Sequence changes in a minibinder against an archaeal tetrapyrrole methylase domain protein

The target was a tetrapyrrole methylase domain-containing protein from Archaeoglobales, and the sequence used may represent one domain of it. The binding site lay mainly on strands near its C-terminus, with neighbouring loops and helices, and combined hydrophobic side chains with several arginines.

Target sequence: MLHVVGVGICRGHITERAKRLIEEAEIVYGSKRALELIGEYVKGESRVLRRFDECIRAEVEREAEKANVVVASTGDPMVAGLGKLFGGEVEPGISSVQVALARLGVDLCEVAVVDAHAKRFDRLDLLNRHLLILADRKFDLSIFGHRRVVVLENLCSEDERMLYGLADEMRLKSDYSIVFVRR

Starting 92-residue minibinder: MKYLLVYDRRERVLKAFEVNKETGELIPLPNGVKIPEDKEEVVLEKLEKIASHDSYKSFIIFFLSSKEEVEEVIESLKKEGFEVVPNPKLKI

Here is the predicted structure of the unmutated complex.
């Protein structure tokens, strides 16, 4: 049996149901970061996912035919996570989106959430919403011109910080960046 | 935009920063000002008259163009009897 389980992004984010699924799993797959968040709950075998390709997907599915298998996804599996990559049941977690919105005091219904790997940024100006962009350091902020942005770097790590400036003057430096662009 | 005054609503402290234009990093200036609850509205109304701002649930960001402007605000509040404190980190 296969579950893709959200493990949150900060210490203490894990849900009771996520803990039980992880404790009952014979094999737990995850990134190094995901396994570090949940290490105390794993009673079976941990396996580090270094790649998210068809080969690893097939291995996980084969193991799930024989055992209880969990794929641990940092944050929530359906927020730039592993939920679409693997079959099985999805268990929600506290995503980086929820943490960013809590820090800013902005309602989810007020934003359009965008993954920076999406190719259609030229239509975002048509939305009557704030933008919350899940980004890495390759993302070009200058597409927003002279607009004021908040950048939340490395949420839930020791180098977590807030940055503020004009989109066309700033460059992202972290692969774990969330960009807030005010409507 | 080179300088910010950031009012932290939770701590009730007006914090001061220089902004790195390329990175957006908030570089703390030495002093902040503690604002008692009963003076919050008056101080914020004063700041809104002299600076544009963005308001969030947990803080208000006021945009200033010079370090001198920041220092004048802090000194004015000090003269009015507000407590000057070491500038704490901005928590997100």
């Amino acid at each position: 049996m296969l579950h893709v389980v959200g493990v949150g992004i900060c210490r203490g984010h894990i849900t009771e149901r996520a803990k039980r699924l992880i404790e009952e799993a014979e094999i737990v797959y995850g990134s190094k970061r995901a396994l570090e968040l949940i290490g105390e709950y794993v009673k079976g075998e941990s396996r580090v996912l270094r790649r998210f390709d068809e080969c690893i997907r097939a291995e996980v599915e084969r193991e799930a035919e024989k055992a209880n298998v969990v794929v641990a996804s940092t944050g929530d599996p359906m927020v730039a996570g592993l939920g679409k990559l693997f079959g099985g049941e999805v268990e929600p977690g506290i995503s980086s989106v929820q943490v960013a919105l809590a820090r800013l005091g902005v309602d989810l219904c007020e934003v359009a959430v965008v993954d920076a790997h999406a190719k259609r940024f030229d239509r975002l100006d048509l939305l009557n919403r704030h933008l919350l962009i899940l980004a890495d350091r390759k993302f070009d902020l200058s597409i927003f011109g002279h607009r004021r942005v908040v950048v939340l770097e490395n949420l839930c790590s020791e180098d977590e910080r807030m940055l503020y400036g004009l989109a066309d003057e700033m460059r992202l430096k972290s692969d774990y960046s969330i960009v807030f662009v005010r409507r | 935009m080179k300088y910010l005054l950031v009012y932290d609503r939770r701590e009730r402290v007006l914090k001061a920063f220089e902004v790195n234009k390329e990175t957006g990093e908030l570089i703390p200036l030495p002093n902040g000002v503690k604002i008692p609850e009963d003076k919050e509205e008056v101080v914020l109304e004063k700041l809104e008259k002299i600076a544009s701002h963005d308001s969030y649930k947990s803080f208000i960001i006021f945009f200033l163009s010079s370090k001198e402007e920041v220092e004048e605000v802090i000194e004015s509040l000090k003269k009015e009897g507000f407590e000057v404190v070491p500038n704490p980190k901005l928590k997100i």

All structures and changes in binding described here were computed, and none was measured.

In the starting model, binder Gly24 formed a backbone hydrogen bond with target Tyr164, which was also contacted by binder Met1, Leu4, Asp54, Ile61 and Phe63. Binder Phe59, Leu90 and Ile92 gathered around target Met162, while the binder loop from Asp54 to Lys57 reached target Gly105, Arg148, Phe180 and Arg182. Each new design was made from, and compared with, the best one so far, called the working design.

Design 1. L4M, E22R and E25Y were introduced together. In the starting binder, Leu4 rested against target Tyr164, Glu22 shared a backbone hydrogen bond with target Arg171, and Glu25 formed a salt bridge with target Arg161. Judged against the starting design, the variant's predicted hold on the target was far looser. No reliable bound arrangement emerged, and the changes were dropped. Removing two acids and adding an arginine near basic target residues may have been unfavourable, although no single change could be blamed.

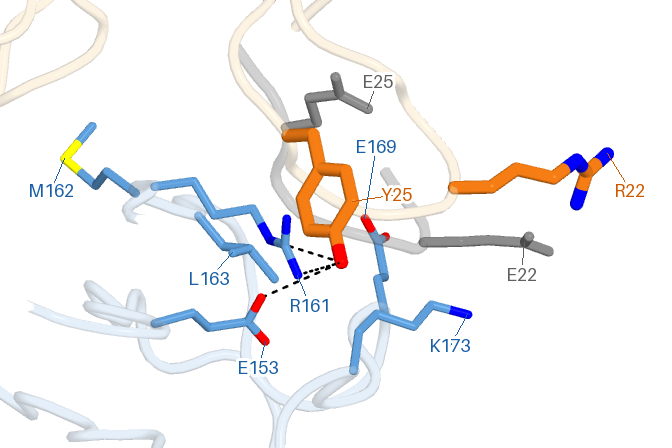
E25Y and E22R are shown with old side chains in gray, new ones in orange, and target residues, including Arg161, Glu169 and Lys173, in blue. These views use one predicted model apiece and draw its polar contacts as dashes; the discussion ignores those that don't recur across predictions.

Design 2. M1F, D54T and Y56F were combined. Binder Met1 had touched target Tyr164, Gly165 and Leu166, and binder Tyr56 had lain against target Phe180 and Arg182. Binder Asp54 had formed salt bridges with target Arg148 and Arg182 and a hydrogen bond to Tyr164. The prediction classified this mutant as strongly affinity-reducing. It could not be placed on the target with confidence, and the starting design was retained. Loss of the aspartate between two arginines was one plausible cause, but the three effects were not separated.

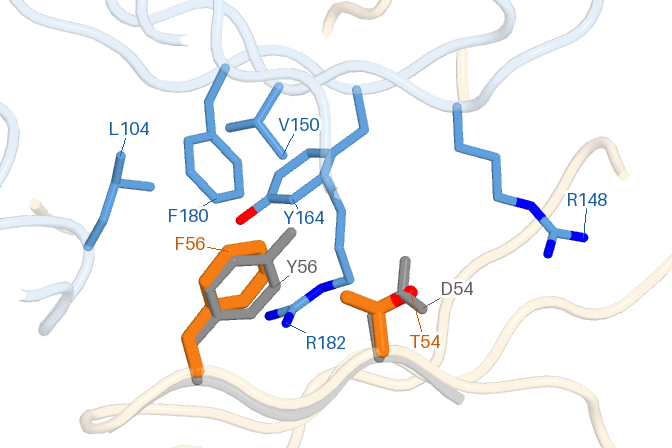
Y56F and D54T are shown with target Leu104, Arg148, Val150, Tyr164, Phe180 and Arg182.

Design 3. S52D replaced a binder loop serine that only grazed target Arg148. The change left the minibinder a stronger predicted binder and entered the working design. Asp52 formed a salt bridge with Arg148, suggesting that a negative charge suited this basic part of the site. Elsewhere, binder Met1 gained contact with Arg148, and binder Lys57 gained a backbone hydrogen bond with target Leu104.

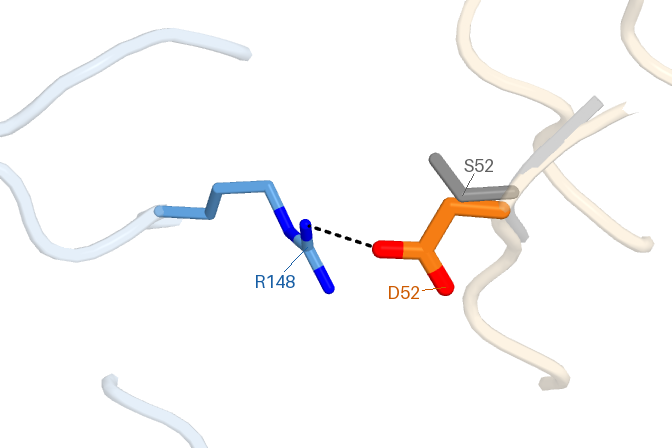
S52D is shown beside target Arg148.

Design 4. G24A added a methyl group in the binder's third strand, where Gly24 was hydrogen-bonded to target Tyr164, backbone to backbone. The predicted outcome was a large loss of affinity. No dependable complex was obtained, and glycine was kept. The close approach of the two backbones probably left no room for a side chain, or required a conformation that glycine adopts more easily.

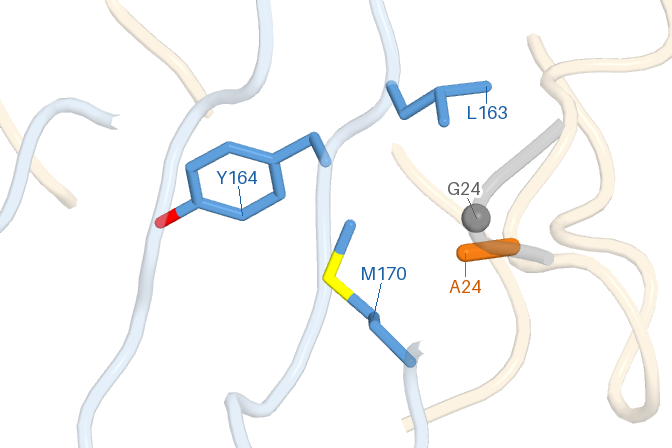
G24A is shown with target Leu163, Tyr164 and Met170.

Design 5. Y56F was made alone. In the working design, the binder's loop residue Tyr56 contacted target Leu104, Val150, Phe180 and Arg182, and was hydrogen-bonded to the last of these. The computed binding call was a gain, and the change was carried forward. Phe56 kept the hydrophobic partners but no longer engaged Arg182. The Met1 and Lys57 contacts gained in design 3 also disappeared, as did the salt bridge from binder Asp54 to target Arg148. A ring without a hydroxyl may have suited the nonpolar patch well enough to outweigh these losses. This suggested that the result of design 2 arose from M1F, D54T or the combination.

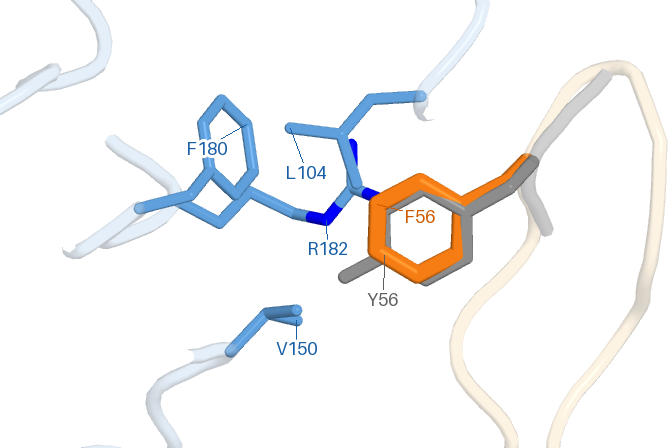
Y56F is shown with target Leu104, Val150, Phe180 and Arg182.

Design 6. T23D, S55E and F59L were applied together. Binder Thr23 had touched target Lys173, binder Ser55 had made a backbone hydrogen bond to target Arg182, and Phe59, in the binder's fifth strand, had leaned on target Met162. Relative to the working design, the modelled hold was much looser, and the set was discarded. Without a trustworthy complex, the cause remained unresolved. Placing acids near basic target residues was evidently no guarantee of improvement, and the smaller leucine may have covered Met162 less well.

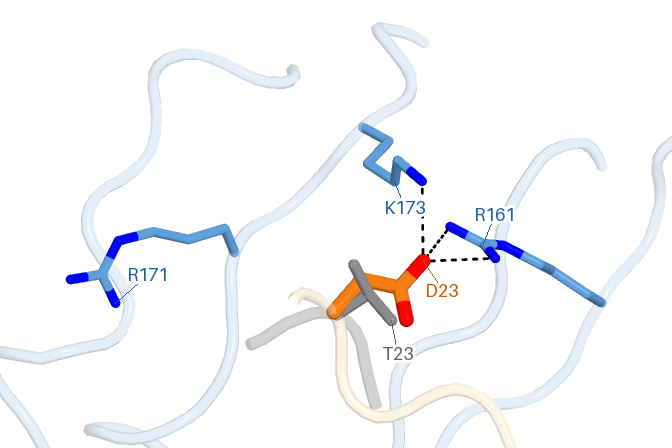
T23D is shown with target Arg161, Arg171 and Lys173.

Design 7. S55W put tryptophan in place of the binder loop serine that made a backbone hydrogen bond to target Arg182. The mutant was classed as affinity-reducing in the prediction and was not kept. Trp55 preserved that bond and added no contact, so the contacts did not explain the decline. The loop may simply have preferred a small residue here.

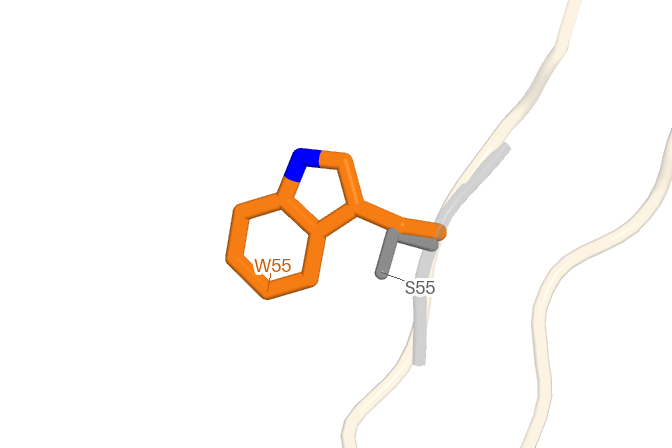
S55W is shown with no target residue near enough to be drawn.

Design 8. I92Y changed the binder's C-terminal residue, which nestled among target Arg103, Glu160, Arg161 and Met162. It left a much weaker predicted binder, and isoleucine was retained. The variant had no well-defined position on the target. A long aromatic side chain with a polar tip probably fitted poorly where a branched aliphatic one had sat.

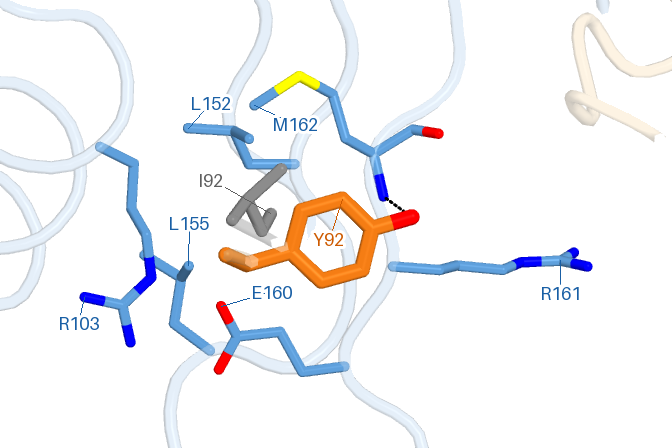
I92Y is shown with target Arg103, Leu152, Leu155, Glu160, Arg161 and Met162.

Design 9. I92T placed a smaller, similarly branched residue at the same binder position, where isoleucine touched target Arg103 and Glu160 through Met162. A large loss of affinity was predicted, again without a reliable complex, and the change was rejected. Taken with design 8, this suggested that the site depended on both the shape and the nonpolar character of isoleucine.

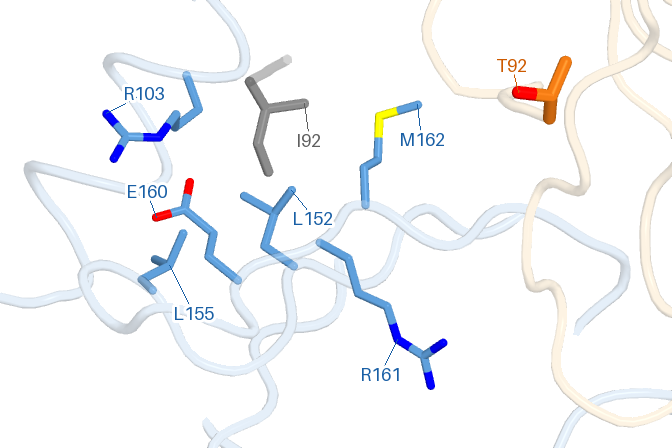
I92T is laid onto the earlier design's pose, with target Arg103, Leu152, Leu155, Glu160, Arg161 and Met162.

Design 10. F63P altered the binder's fifth strand, where Phe63 lay against target Arg148 and Tyr164. The modelled call for binding was a gain, and proline joined the working design. Pro63 kept the Arg148 contact and lost the one with Tyr164, so contacts alone did not account for the improvement. Proline often disrupts strands, but here it may have steadied the local backbone or relieved crowding.

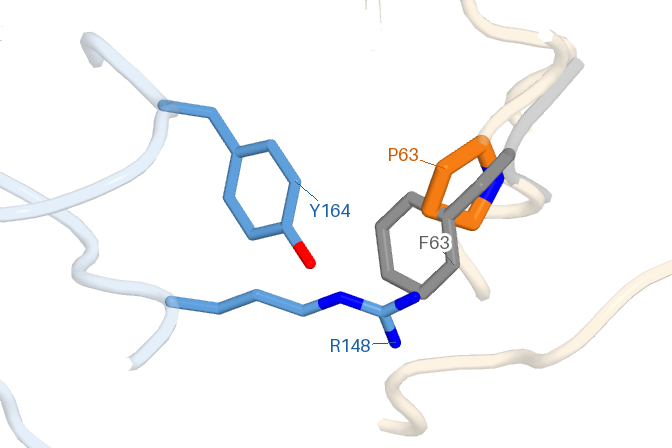
F63P is shown with target Arg148 and Tyr164.

Design 11. T23N exchanged one polar residue for another in a binder loop, where Thr23 touched target Lys173. Compared with the working design, the variant was expected to hold the target more loosely, and threonine stayed. Asn23 still touched Lys173, leaving no lost contact to explain the result. The branched threonine may have better supported the loop between binder Glu22 and Gly24, both of which bonded to the target backbone.

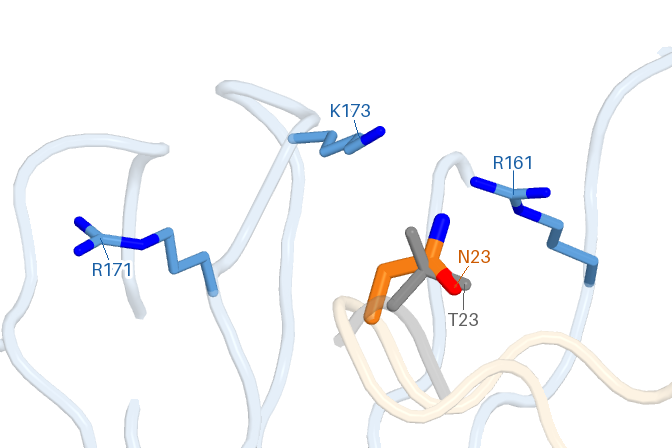
T23N is shown with target Arg161, Arg171 and Lys173.

Design 12. L26M, H53K and K89G were made together. Leu26, in the binder's third strand, had only brushed target Met162 and Tyr164. In the binder's loops, His53 had marginal contact with target Arg148, and Lys89 had no consistent target partner. The prediction classified the mutant as affinity-enhancing, and all three changes were carried forward. Met26 now settled against Met162 and Tyr164, whereas Lys53 remained marginal and Gly89 made no lasting contact. Binder Asp52 also gained a backbone hydrogen bond to Arg148. The longer reach of methionine offered a plausible explanation, but its contribution was not isolated.

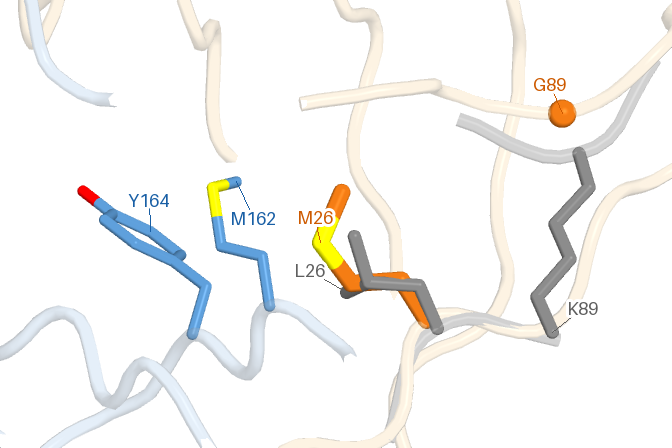
L26M and K89G are shown with target Met162 and Tyr164.

Design 13. E22Q removed the charge from a binder loop residue. Glu22 by then lay against target Arg171, shared a backbone hydrogen bond with it, and formed salt bridges with both Arg171 and Lys173. The predicted outcome was essentially no change in affinity, and the working design stayed as it was. Gln22 kept only the backbone bond, and binder Leu90 lost contact with target Met162. The salt bridges therefore seemed to contribute little, as is common for ion pairs exposed to water.

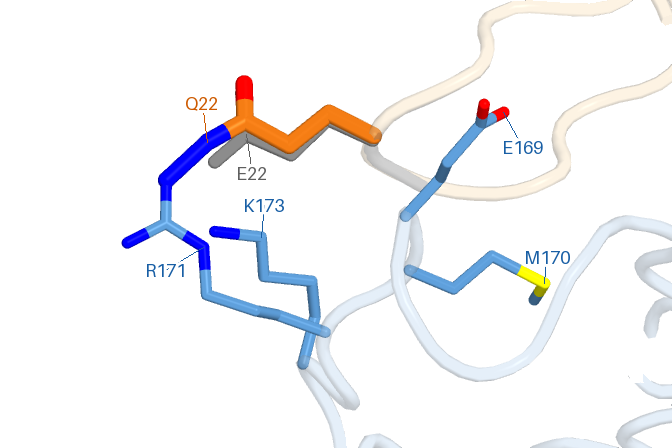
E22Q is shown with target Glu169, Met170, Arg171 and Lys173.

Design 14. L90A shortened a residue in the binder's C-terminal loop that rested on target Met162. The change left a weaker binder in the model and was not adopted. Ala90 had no persistent target contact, probably because a methyl group was too short to join the hydrophobic cluster around Met162.

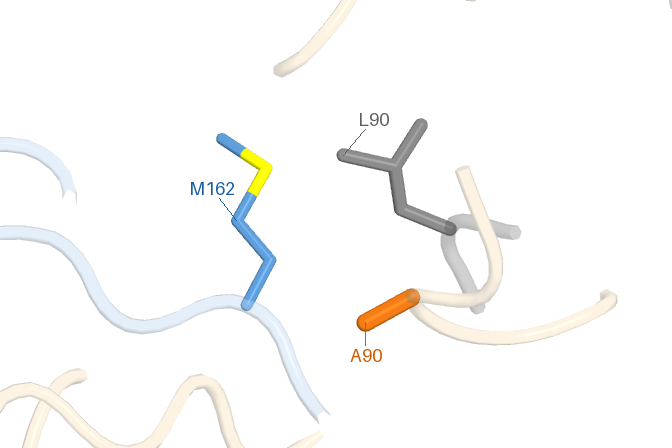
L90A is shown with target Met162.

Design 15. L4Y, K53R and L90F were combined. Leu4, in the binder's first strand, had contacted target Tyr164, binder Lys53 had skimmed target Arg148, and binder Leu90 had met target Met162. The computed binding call was a large loss, and none of the changes was kept. Tyr4 and Phe90 retained those partners, and Arg53 made a backbone hydrogen bond to Arg148. Binder Lys2 gained a salt bridge with target Glu169, while binder Lys21 and Asp54 gained contacts with Glu169 and Arg148, respectively. However, binder Met1 lost its contacts with target Tyr164, Gly165 and Leu166. The larger rings may have shifted the interface and displaced Met1, although the responsible change was not identified.

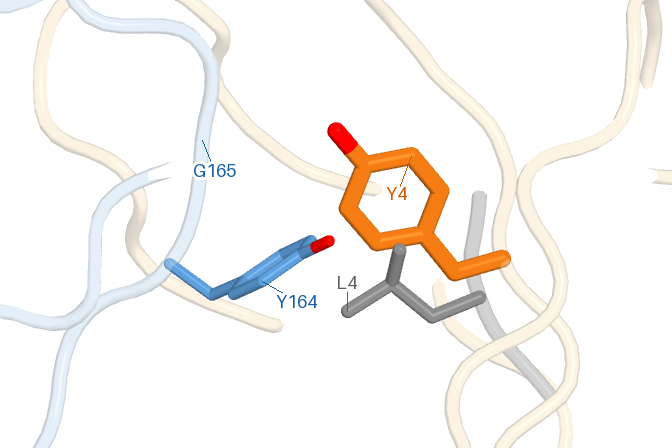
L4Y is shown with target Tyr164 and Gly165.

The best design overall was design 12, which carried L26M, S52D, H53K, Y56F, F63P and K89G. It was predicted to bind far better than the starting minibinder, and its interface was modelled with confidence.

Final sequence: MKYLLVYDRRERVLKAFEVNKETGEMIPLPNGVKIPEDKEEVVLEKLEKIADKDSFKSFIIFPLSSKEEVEEVIESLKKEGFEVVPNPGLKI

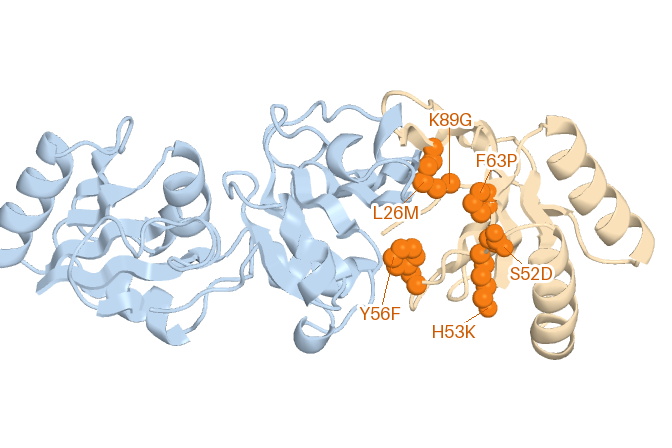
The whole final complex is shown with the target in pale blue, the binder in pale orange, and side chains that differ from the start as orange spheres.

Overall, the predictions favoured a binder that paired with the target backbone through positions 22 and 24 and covered target Met162 and Tyr164 with nonpolar side chains. Binder Met1, Leu4, Met26, Phe59, Ile61, Leu90 and Ile92 supplied that cover. Single changes supported glycine at binder position 24, threonine at 23, leucine at 90 and isoleucine at 92. They also supported phenylalanine at 56, facing target Leu104, Val150 and Phe180, and proline at 63.

The value of charge depended on its location. Aspartate was favoured at binder position 52 beside target Arg148, although the final model showed a backbone hydrogen bond there rather than the salt bridge. Binder Asp54 remained paired with target Arg182, whereas the charge at position 22 appeared dispensable. The predictions argued against adding a side chain at 24, placing a bulky ring at 55, shortening 90, or using hydroxyl-bearing residues at 92. Less directly, they discouraged removing the acids at 25 and 54 or introducing aromatic rings at 1, 4 and 90, changes that were examined only in combinations.